# Mutating a minibinder against a GatB/YqeY domain-containing protein

Target, a bacterial GatB/YqeY domain-containing protein: MKDKLKSAMKEALKAKDKVRLDTIRSLLSAIQYEEMQQNKDSLSDDAVLAVLKRELKRRKEELDFAKQSGREDLIKELELQIKAVEEFLPEQLDSNTLEKIVAEIVSSQESPSIGSVMKTLKEKYSGQYDARLASELVRKTLQ

Starting binder: SEFSPRDLLLLIAIDPDDEIVNEFKKLMRKRGPRHPKIKELLDLLDKNDADSKKKARRLARQLYYNNEKFEDLEKYFFPDDE

The two are predicted to dock like this:
Amino acid sequence: MKDKLKSAMKEALKAKDKVRLDTIRSLLSAIQYEEMQQNKDSLSDDAVLAVLKRELKRRKEELDFAKQSGREDLIKELELQIKAVEEFLPEQLDSNTLEKIVAEIVSSQESPSIGSVMKTLKEKYSGQYDARLASELVRKTLQ
Amino acid sequence: SEFSPRDLLLLIAIDPDDEIVNEFKKLMRKRGPRHPKIKELLDLLDKNDADSKKKARRLARQLYYNNEKFEDLEKYFFPDDE
Repeated sequence: MKDKLKSAMKEALKAKDKVRLDTIRSLLSAIQYEEMQQNKDSLSDDAVLAVLKRELKRRKEELDFAKQSGREDLIKELELQIKAVEEFLPEQLDSNTLEKIVAEIVSSQESPSIGSVMKTLKEKYSGQYDARLASELVRKTLQ
Repeated sequence: SEFSPRDLLLLIAIDPDDEIVNEFKKLMRKRGPRHPKIKELLDLLDKNDADSKKKARRLARQLYYNNEKFEDLEKYFFPDDE
């Protein structure tokens, strides 16, 4: 994972893609901060993925606030940042697709529960969704 | 085309491969290392054994992270009197 980020940083420098470069630099900095906090030379691939998801979630929350306040330049910049982060994650499921998948899982199980549906989601779509949003959608669908 | 000193410290902290090390040394020949920690980093990179590489990664991470002001880091470690 860090090798991909390192290579992408070099490519962003050559392309003079400032927003993508600044975003990749920020992701690498966040990974190294976490390595320092855990007193590790390197995080596991799962721990790196968790850092990237946290960085994606933070930017999506900032985008929501920017949309509420009508900050158009900030909206455009955050959308570019989010796209750059998503480049290094498995394909993220949008809300509509996740809702359809949850409905399919619920309908496929004889006695669906929050636990059984969330387990199936994790088995089939690990890393592709926000766990809090997914649990809310599962709860809603079971109701 | 030219890596910044801060970007090179970040890349060394990840993995000081031959390309990154060569770019760092090239920059140092042009600007001259004035800070003792940068000189220490260069010495570690020259040794090129596994223990020295591990120490170089940790030192580069410390240098990168302990400098919150980007402009001050570049001026402080790599004076621009060319």

Every structure and binding effect described here is a computational prediction, not a measurement.

## D15N and E19R

Q: The binder's Asp15 forms a salt bridge and a backbone hydrogen bond with target Lys6, while lying near the like-charged target Asp3. Binder Glu19 pairs with target Lys10. Do D15N and E19R improve the predicted fit?

A: No, predicted binding worsens sharply, and the variant cannot be placed reliably on the target. Removing acids and adding an arginine beside target lysines probably spoils the charge match, though neither mutation is isolated here.

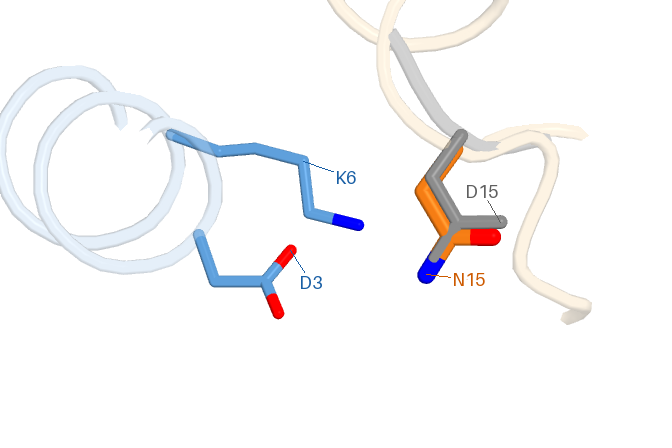
D15N laid onto the earlier pose near target Asp3 and Lys6, with the old side chain gray, the new one orange and target residues blue. In every panel, a dashed line is a polar contact in that particular model; some don't hold up in repeat predictions, and the text doesn't count them.

## L10V and R61Y

Q: Binder Leu10 rests against target Met9, Arg25 and Leu28. Binder Arg61 lies along target Gln32 and Met36, pairs with Glu35 and hydrogen-bonds to the Lys40 backbone. True or false: L10V with R61Y weakens predicted binding.

A: True, it is predicted to weaken. Val10 keeps the same neighbors, but Tyr61 retains only the packing, and binder Arg58 loses its salt bridge to target Asp41. The missing polar links may be responsible, as may valine's shorter reach.

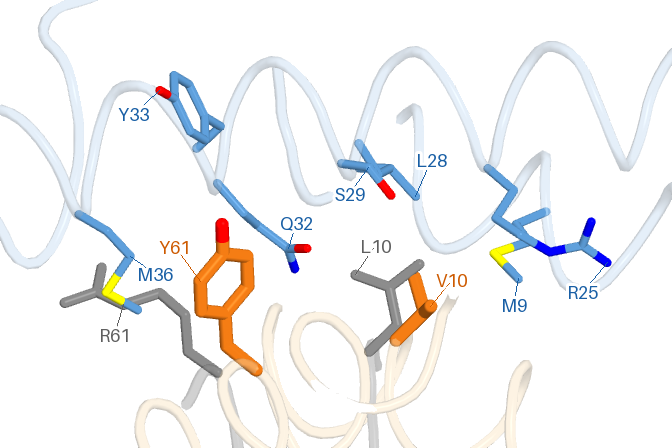
L10V and R61Y with target Met9, Arg25, Leu28, Gln32 and Met36.

## P5A

Q: Pro5, in the binder's first helix, makes no lasting contact with the target. Is P5A predicted to be harmful or helpful?

A: Neither, apparently. Ala5 also stays clear of the target, and the starting design remains the parent sequence.

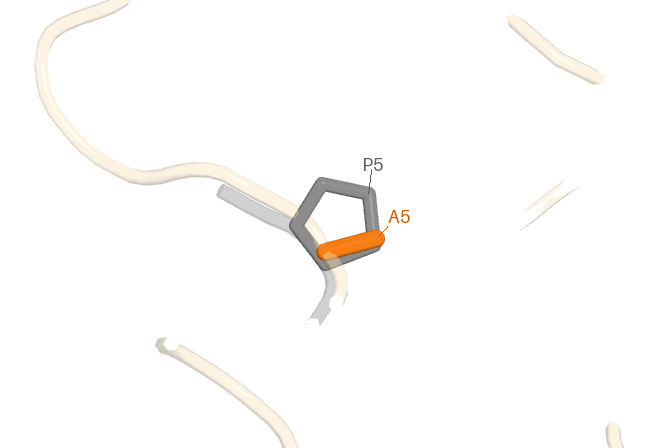
P5A, with no target residue close enough to draw.

## I14V

Q: Ile14, in the same binder helix, touches target Lys2 and Leu28. Is the I14V variant predicted to bind less well than the parent sequence?

A: No, it is predicted to bind better, and it becomes the parent sequence. Val14 keeps those contacts and adds target Lys6, while binder Leu10 gains a backbone hydrogen bond with target Gln32. A smaller hydrophobic side chain may let the helix settle closer.

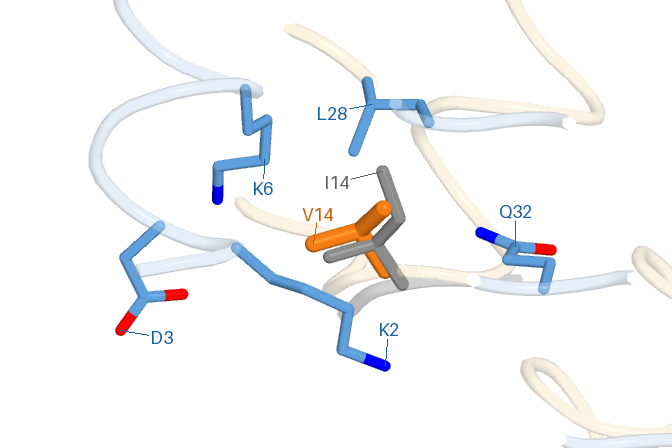
I14V among target Lys2, Lys6, Leu28 and Gln32.

## F3Y and D17N

Q: In the binder's loops, Phe3 leans on target Leu13, and Asp17 forms salt bridges with target Lys6 and Lys10. Do F3Y and D17N improve modelled complementarity?

A: No, predicted binding is much worse. Tyr3 contacts target Lys10 and Leu13, but Asn17 only grazes Lys6, and binder Leu10 loses contact with target Met9. Neutralizing an acid held between lysines is the likelier cause, although the tyrosine could contribute.

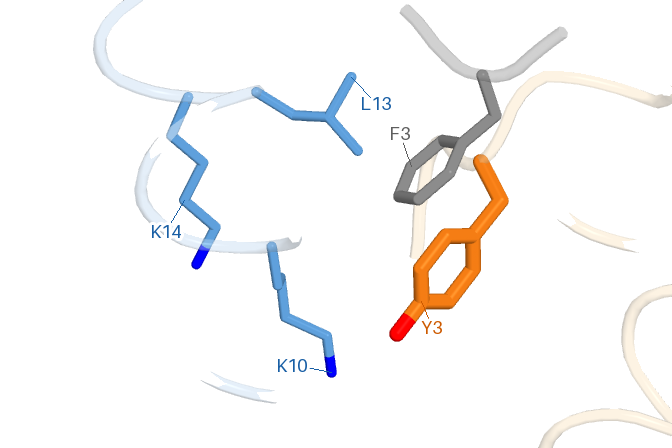
F3Y beside target Lys10, Leu13 and Lys14.

## D15N

Q: Binder Asp15, near target Asp3, holds target Lys6 through packing, a salt bridge and a backbone hydrogen bond. True or false: D15N alone weakens predicted binding.

A: False; predicted binding barely shifts, and the parent sequence stays. Asn15 keeps just the backbone bond, so losing attraction to Lys6 may be offset by losing repulsion from Asp3. This suggests that the earlier setback with D15N and E19R owed more to the arginine.

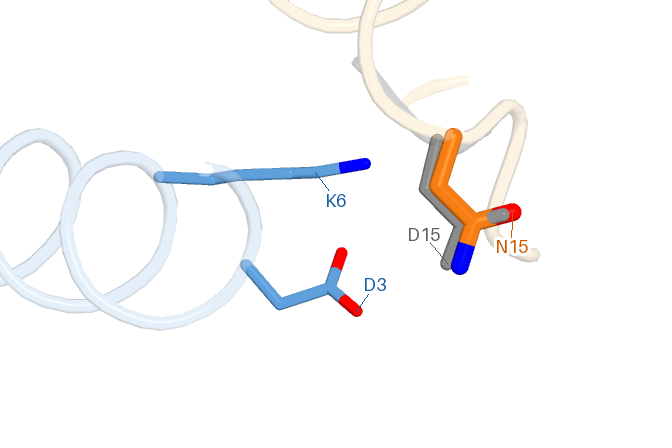
D15N near target Asp3 and Lys6.

## L10A

Q: Binder Leu10 nestles against target Met9, Arg25 and Leu28 and shares a backbone hydrogen bond with Gln32. Is L10A harmful or helpful in the prediction?

A: Harmful, apparently. Ala10 merely brushes target Met9 and Gln32. A methyl group is probably too small to cover the greasy surface that leucine buries.

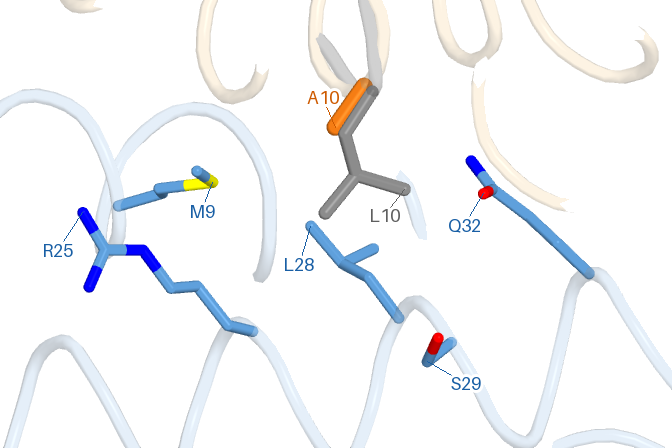
L10A facing target Met9, Arg25, Leu28 and Gln32.

## E19M

Q: Glu19, in the binder's second helix, forms salt bridges with target Lys10 and Lys14. Is the E19M variant expected to bind less well than the parent sequence?

A: Yes, the prediction is weaker binding. Met19 lies against Lys10 but offers its charged tip no polar partner, which probably explains the cost.

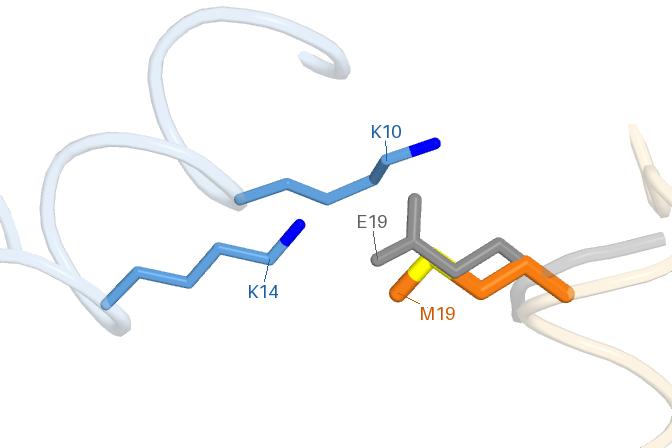
E19M near target Lys10 and Lys14.

## E19Q

Q: Does E19Q, replacing the same binder glutamate that pairs with target Lys10 and Lys14, improve the predicted fit?

A: No, predicted binding is about the same, and Glu19 stays. Gln19 hydrogen-bonds to Lys10, and binder Glu2 now touches target Leu13. Given the methionine result, position 19 seems to need a hydrogen-bond acceptor more than a full negative charge.

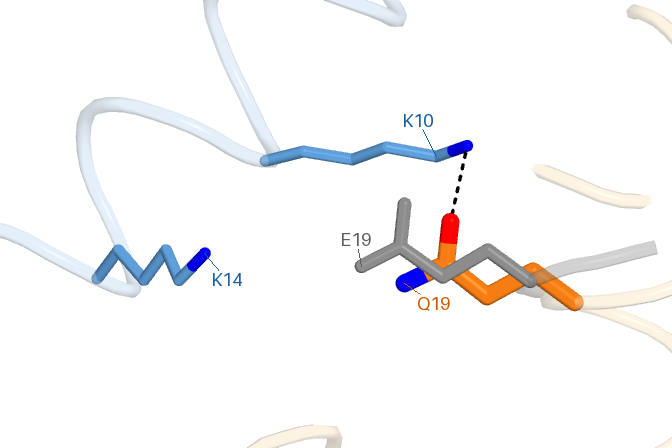
E19Q near target Lys10 and Lys14.

## I20T and E71G

Q: Binder Ile20 sits against target Lys6 and Lys10, while Glu71, in a binder loop, has no persistent target contact. True or false: I20T with E71G weakens predicted binding.

A: False, predicted binding strengthens, and both mutations enter the parent sequence. Thr20 hydrogen-bonds to target Lys6, and binder Phe3 gains contact with target Met9 and Lys10, although the Asp15–Lys6 and Glu19–Lys14 salt bridges from binder to target disappear. A small hydroxyl side chain plausibly suits this lysine-rich patch. Gly71 makes no contact, but an indirect contribution cannot be excluded.

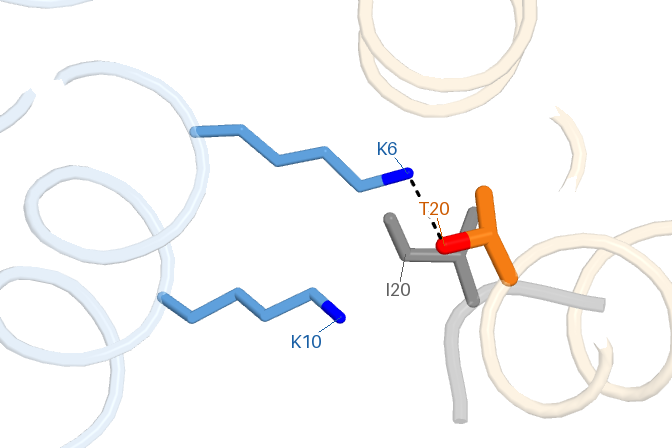
I20T beside target Lys6 and Lys10.

## D7H

Q: Asp7, in the binder's first helix, touches target Met9 and forms a salt bridge with Arg25. Is D7H predicted to be harmful or helpful?

A: Very harmful, apparently. His7 touches both residues, but the salt bridge is gone. A bulkier, mostly neutral ring likely leaves the arginine's charge unmatched at the interface.

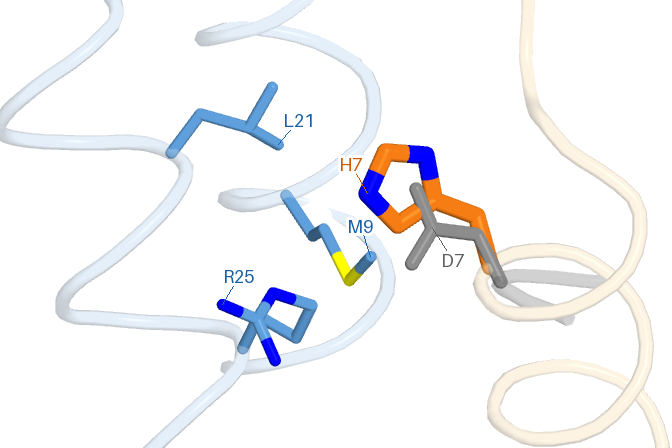
D7H with target Met9, Leu21 and Arg25.

## L11W and R57N

Q: Binder Leu11 contacts target Lys6 and Met9, with a backbone hydrogen bond to Lys6. Binder Arg57 lies near the like-charged target Lys2. Is the variant with L11W and R57N predicted to bind less well than the parent sequence?

A: Yes, far less well in the prediction, which yields no dependable binding position. Tryptophan may be too bulky for leucine's space, but with no contacts to inspect and R57N also present, that remains a guess.

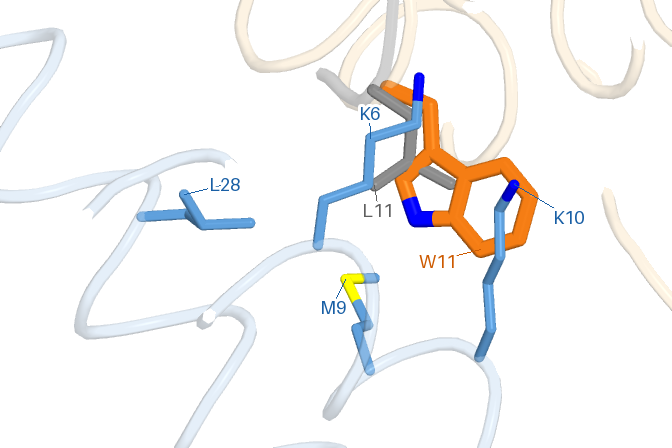
L11W laid onto the earlier pose, with target Lys6, Met9, Lys10 and Leu28.

## Y65F

Q: Tyr65, in the binder's fourth helix, hydrogen-bonds to target Ser29 and lies against Ser29, Gln32, Tyr33 and Met36. Does Y65F improve modelled complementarity?

A: Yes, predicted binding improves, and this variant becomes the parent sequence. Phe65 gives up the hydrogen bonding but keeps the ring's packing, and binder Leu10, Ala13 and Val14 all gain packing against target Gln32. Removing the hydroxyl may allow a snugger fit along this target helix.

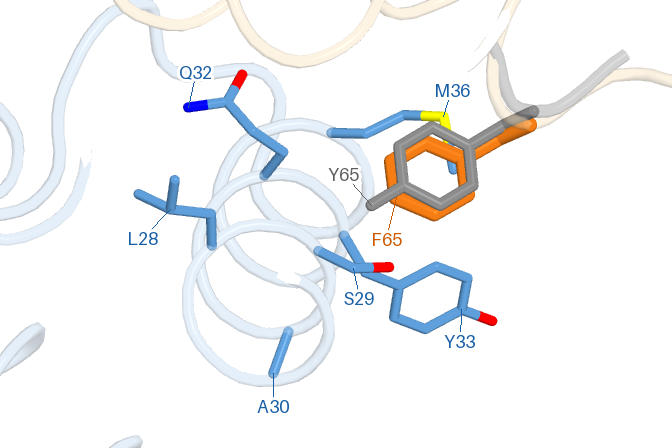
Y65F against target Ser29, Gln32, Tyr33 and Met36.

## D15S

Q: Binder Asp15 now has a backbone hydrogen bond to target Lys6 and still lies near target Asp3. True or false: D15S weakens predicted binding.

A: False; the prediction hardly moves, so Asp15 stays. Ser15 adds a hydrogen bond to Lys6 and removes the like-charge pairing, while binder Val14 loses contact with target Gln32. These small changes may cancel.

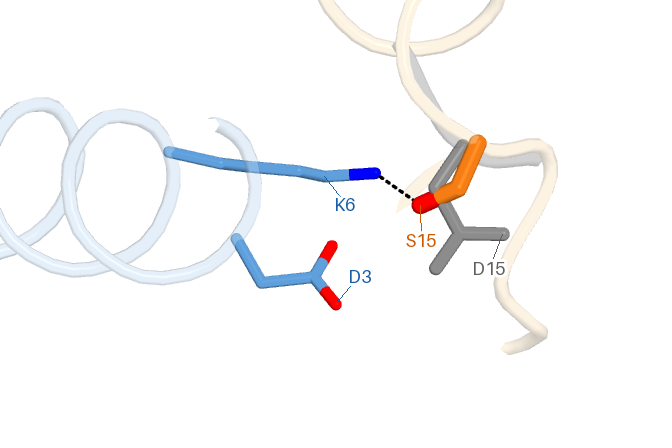
D15S near target Asp3 and Lys6.

## D15S and K47A

Q: Binder Asp15 sits by target Asp3 and Lys6, whereas Lys47, in the binder's third helix, has no regular target partner. Is D15S with K47A predicted to be harmful or helpful?

A: Neither, apparently, and neither is kept. Ser15 bonds to target Lys6 as it does alone, and Ala47 stays out of contact, so it seems to add nothing.

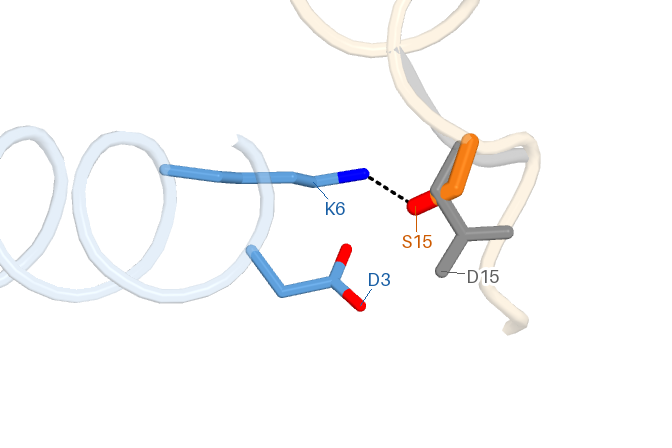
D15S, from the variant with K47A, near target Asp3 and Lys6.

## L11E and T20Y

Q: Binder Leu11 meets target Lys6 through packing and a backbone hydrogen bond, and binder Thr20 hydrogen-bonds to the same lysine. Is the variant with L11E and T20Y expected to bind less well than the parent sequence?

A: Yes, predicted binding is far weaker. Glu11 instead touches target Met9 and pairs with Arg25, while Tyr20 scarcely reaches Lys10. Both lose Lys6, and binder Phe3 and Asp7 slip off target Met9. The new salt bridge apparently cannot repay this disruption, which either mutation could cause.

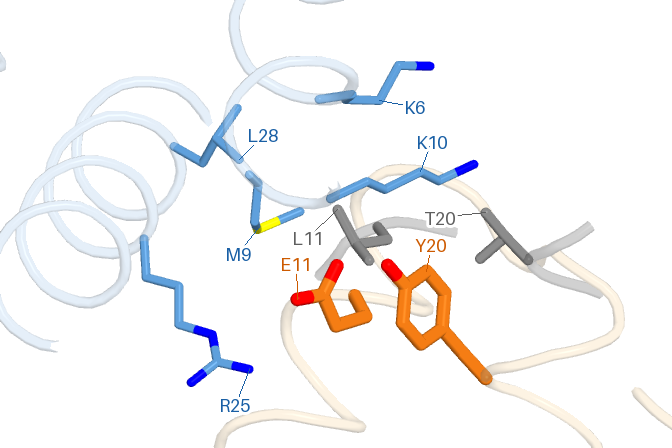
L11E and T20Y with target Lys6, Met9, Lys10 and Arg25.

## N66E

Q: Asn66, in the loop after the binder's fourth helix, does not consistently touch the target. Does N66E improve the predicted fit?

A: No, predicted binding is essentially unchanged, and the mutation is not kept. Glu66 finds no target partner either, so its charge probably matters little.

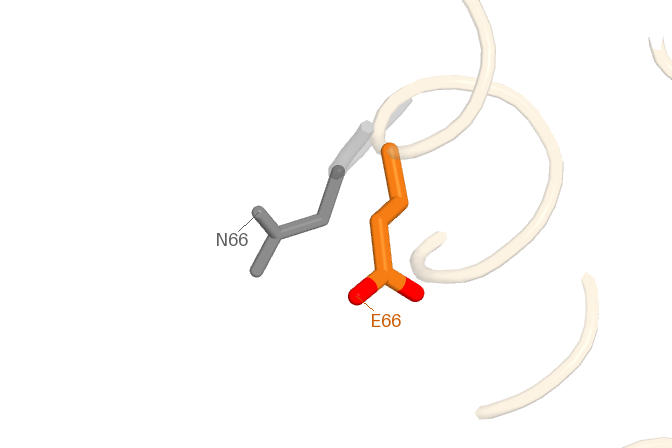
N66E, with no target residue within drawing distance.

## D15S and E23A

Q: Binder Asp15 has its backbone hydrogen bond to target Lys6, near Asp3, and Glu23, in the binder's second helix, has no stable target contact. True or false: D15S with E23A weakens predicted binding.

A: False; predicted binding stays about level, and the parent sequence stands. Ser15 again hydrogen-bonds to Lys6 and Ala23 makes no contact. Binder Ala13 and Val14 lose their packing on target Gln32 at no evident net cost.

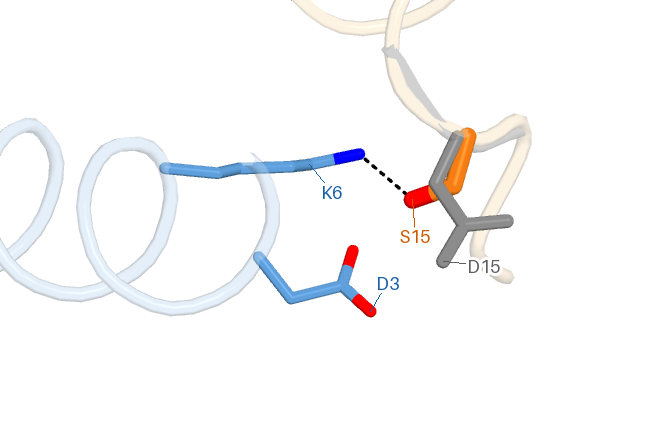
D15S, from the variant with E23A, near target Asp3 and Lys6.

## The resulting design

The best design carries I14V, I20T, Y65F and E71G. It is predicted to bind far better than the starting binder, with a confidently modelled interface.

Final binder: SEFSPRDLLLLIAVDPDDETVNEFKKLMRKRGPRHPKIKELLDLLDKNDADSKKKARRLARQLYFNNEKFGDLEKYFFPDDE

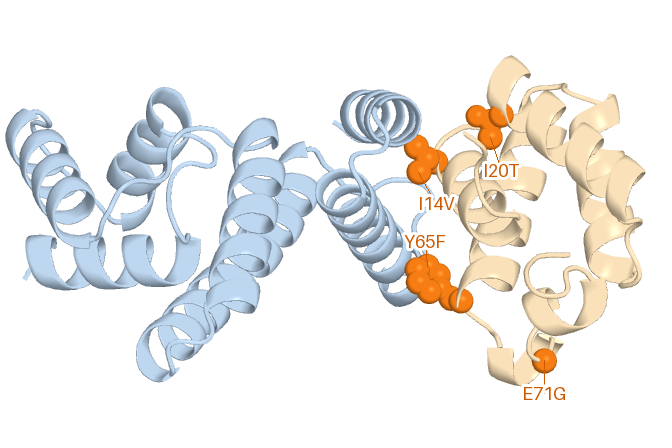
The whole final complex, with the target pale blue, the binder pale orange and side chains that differ from the start as orange spheres.

## What this target wants from a binder

The predictions favor a close-fitting hydrophobic center. Binder position 10 does better with leucine than alanine against target Arg25, Leu28 and Gln32. Position 14 prefers valine to isoleucine, and position 65 prefers phenylalanine to tyrosine against target Ser29, Gln32, Tyr33 and Met36. Binder Phe3 and Leu11 look worth keeping, although their replacements fared poorly only in paired mutations.

Around that center, the predictions favor acidic or polar partners for the target's positive charges. The clearest case is binder Asp7 opposite target Arg25. Target Lys6 and Lys10 are well served by binder Asp17, glutamate or glutamine at 19, and Thr20, though the evidence for 17 and 20 comes from paired mutations. The same caveat applies to binder Arg61, which pairs with target Glu35 while binder Lys54 and Arg58 engage target Asp41.

Binder position 15 accepts aspartate, asparagine or serine, all of which keep the backbone hydrogen bond to target Lys6. The mutations tried at the noncontacting binder positions 5, 23, 47 and 66 make little difference.

The predictions argue against alanine at binder position 10, histidine at 7 and methionine at 19. More tentatively, they disfavor arginine at 19, asparagine at 17, tryptophan or glutamate at 11, and tyrosine at 20 or 61.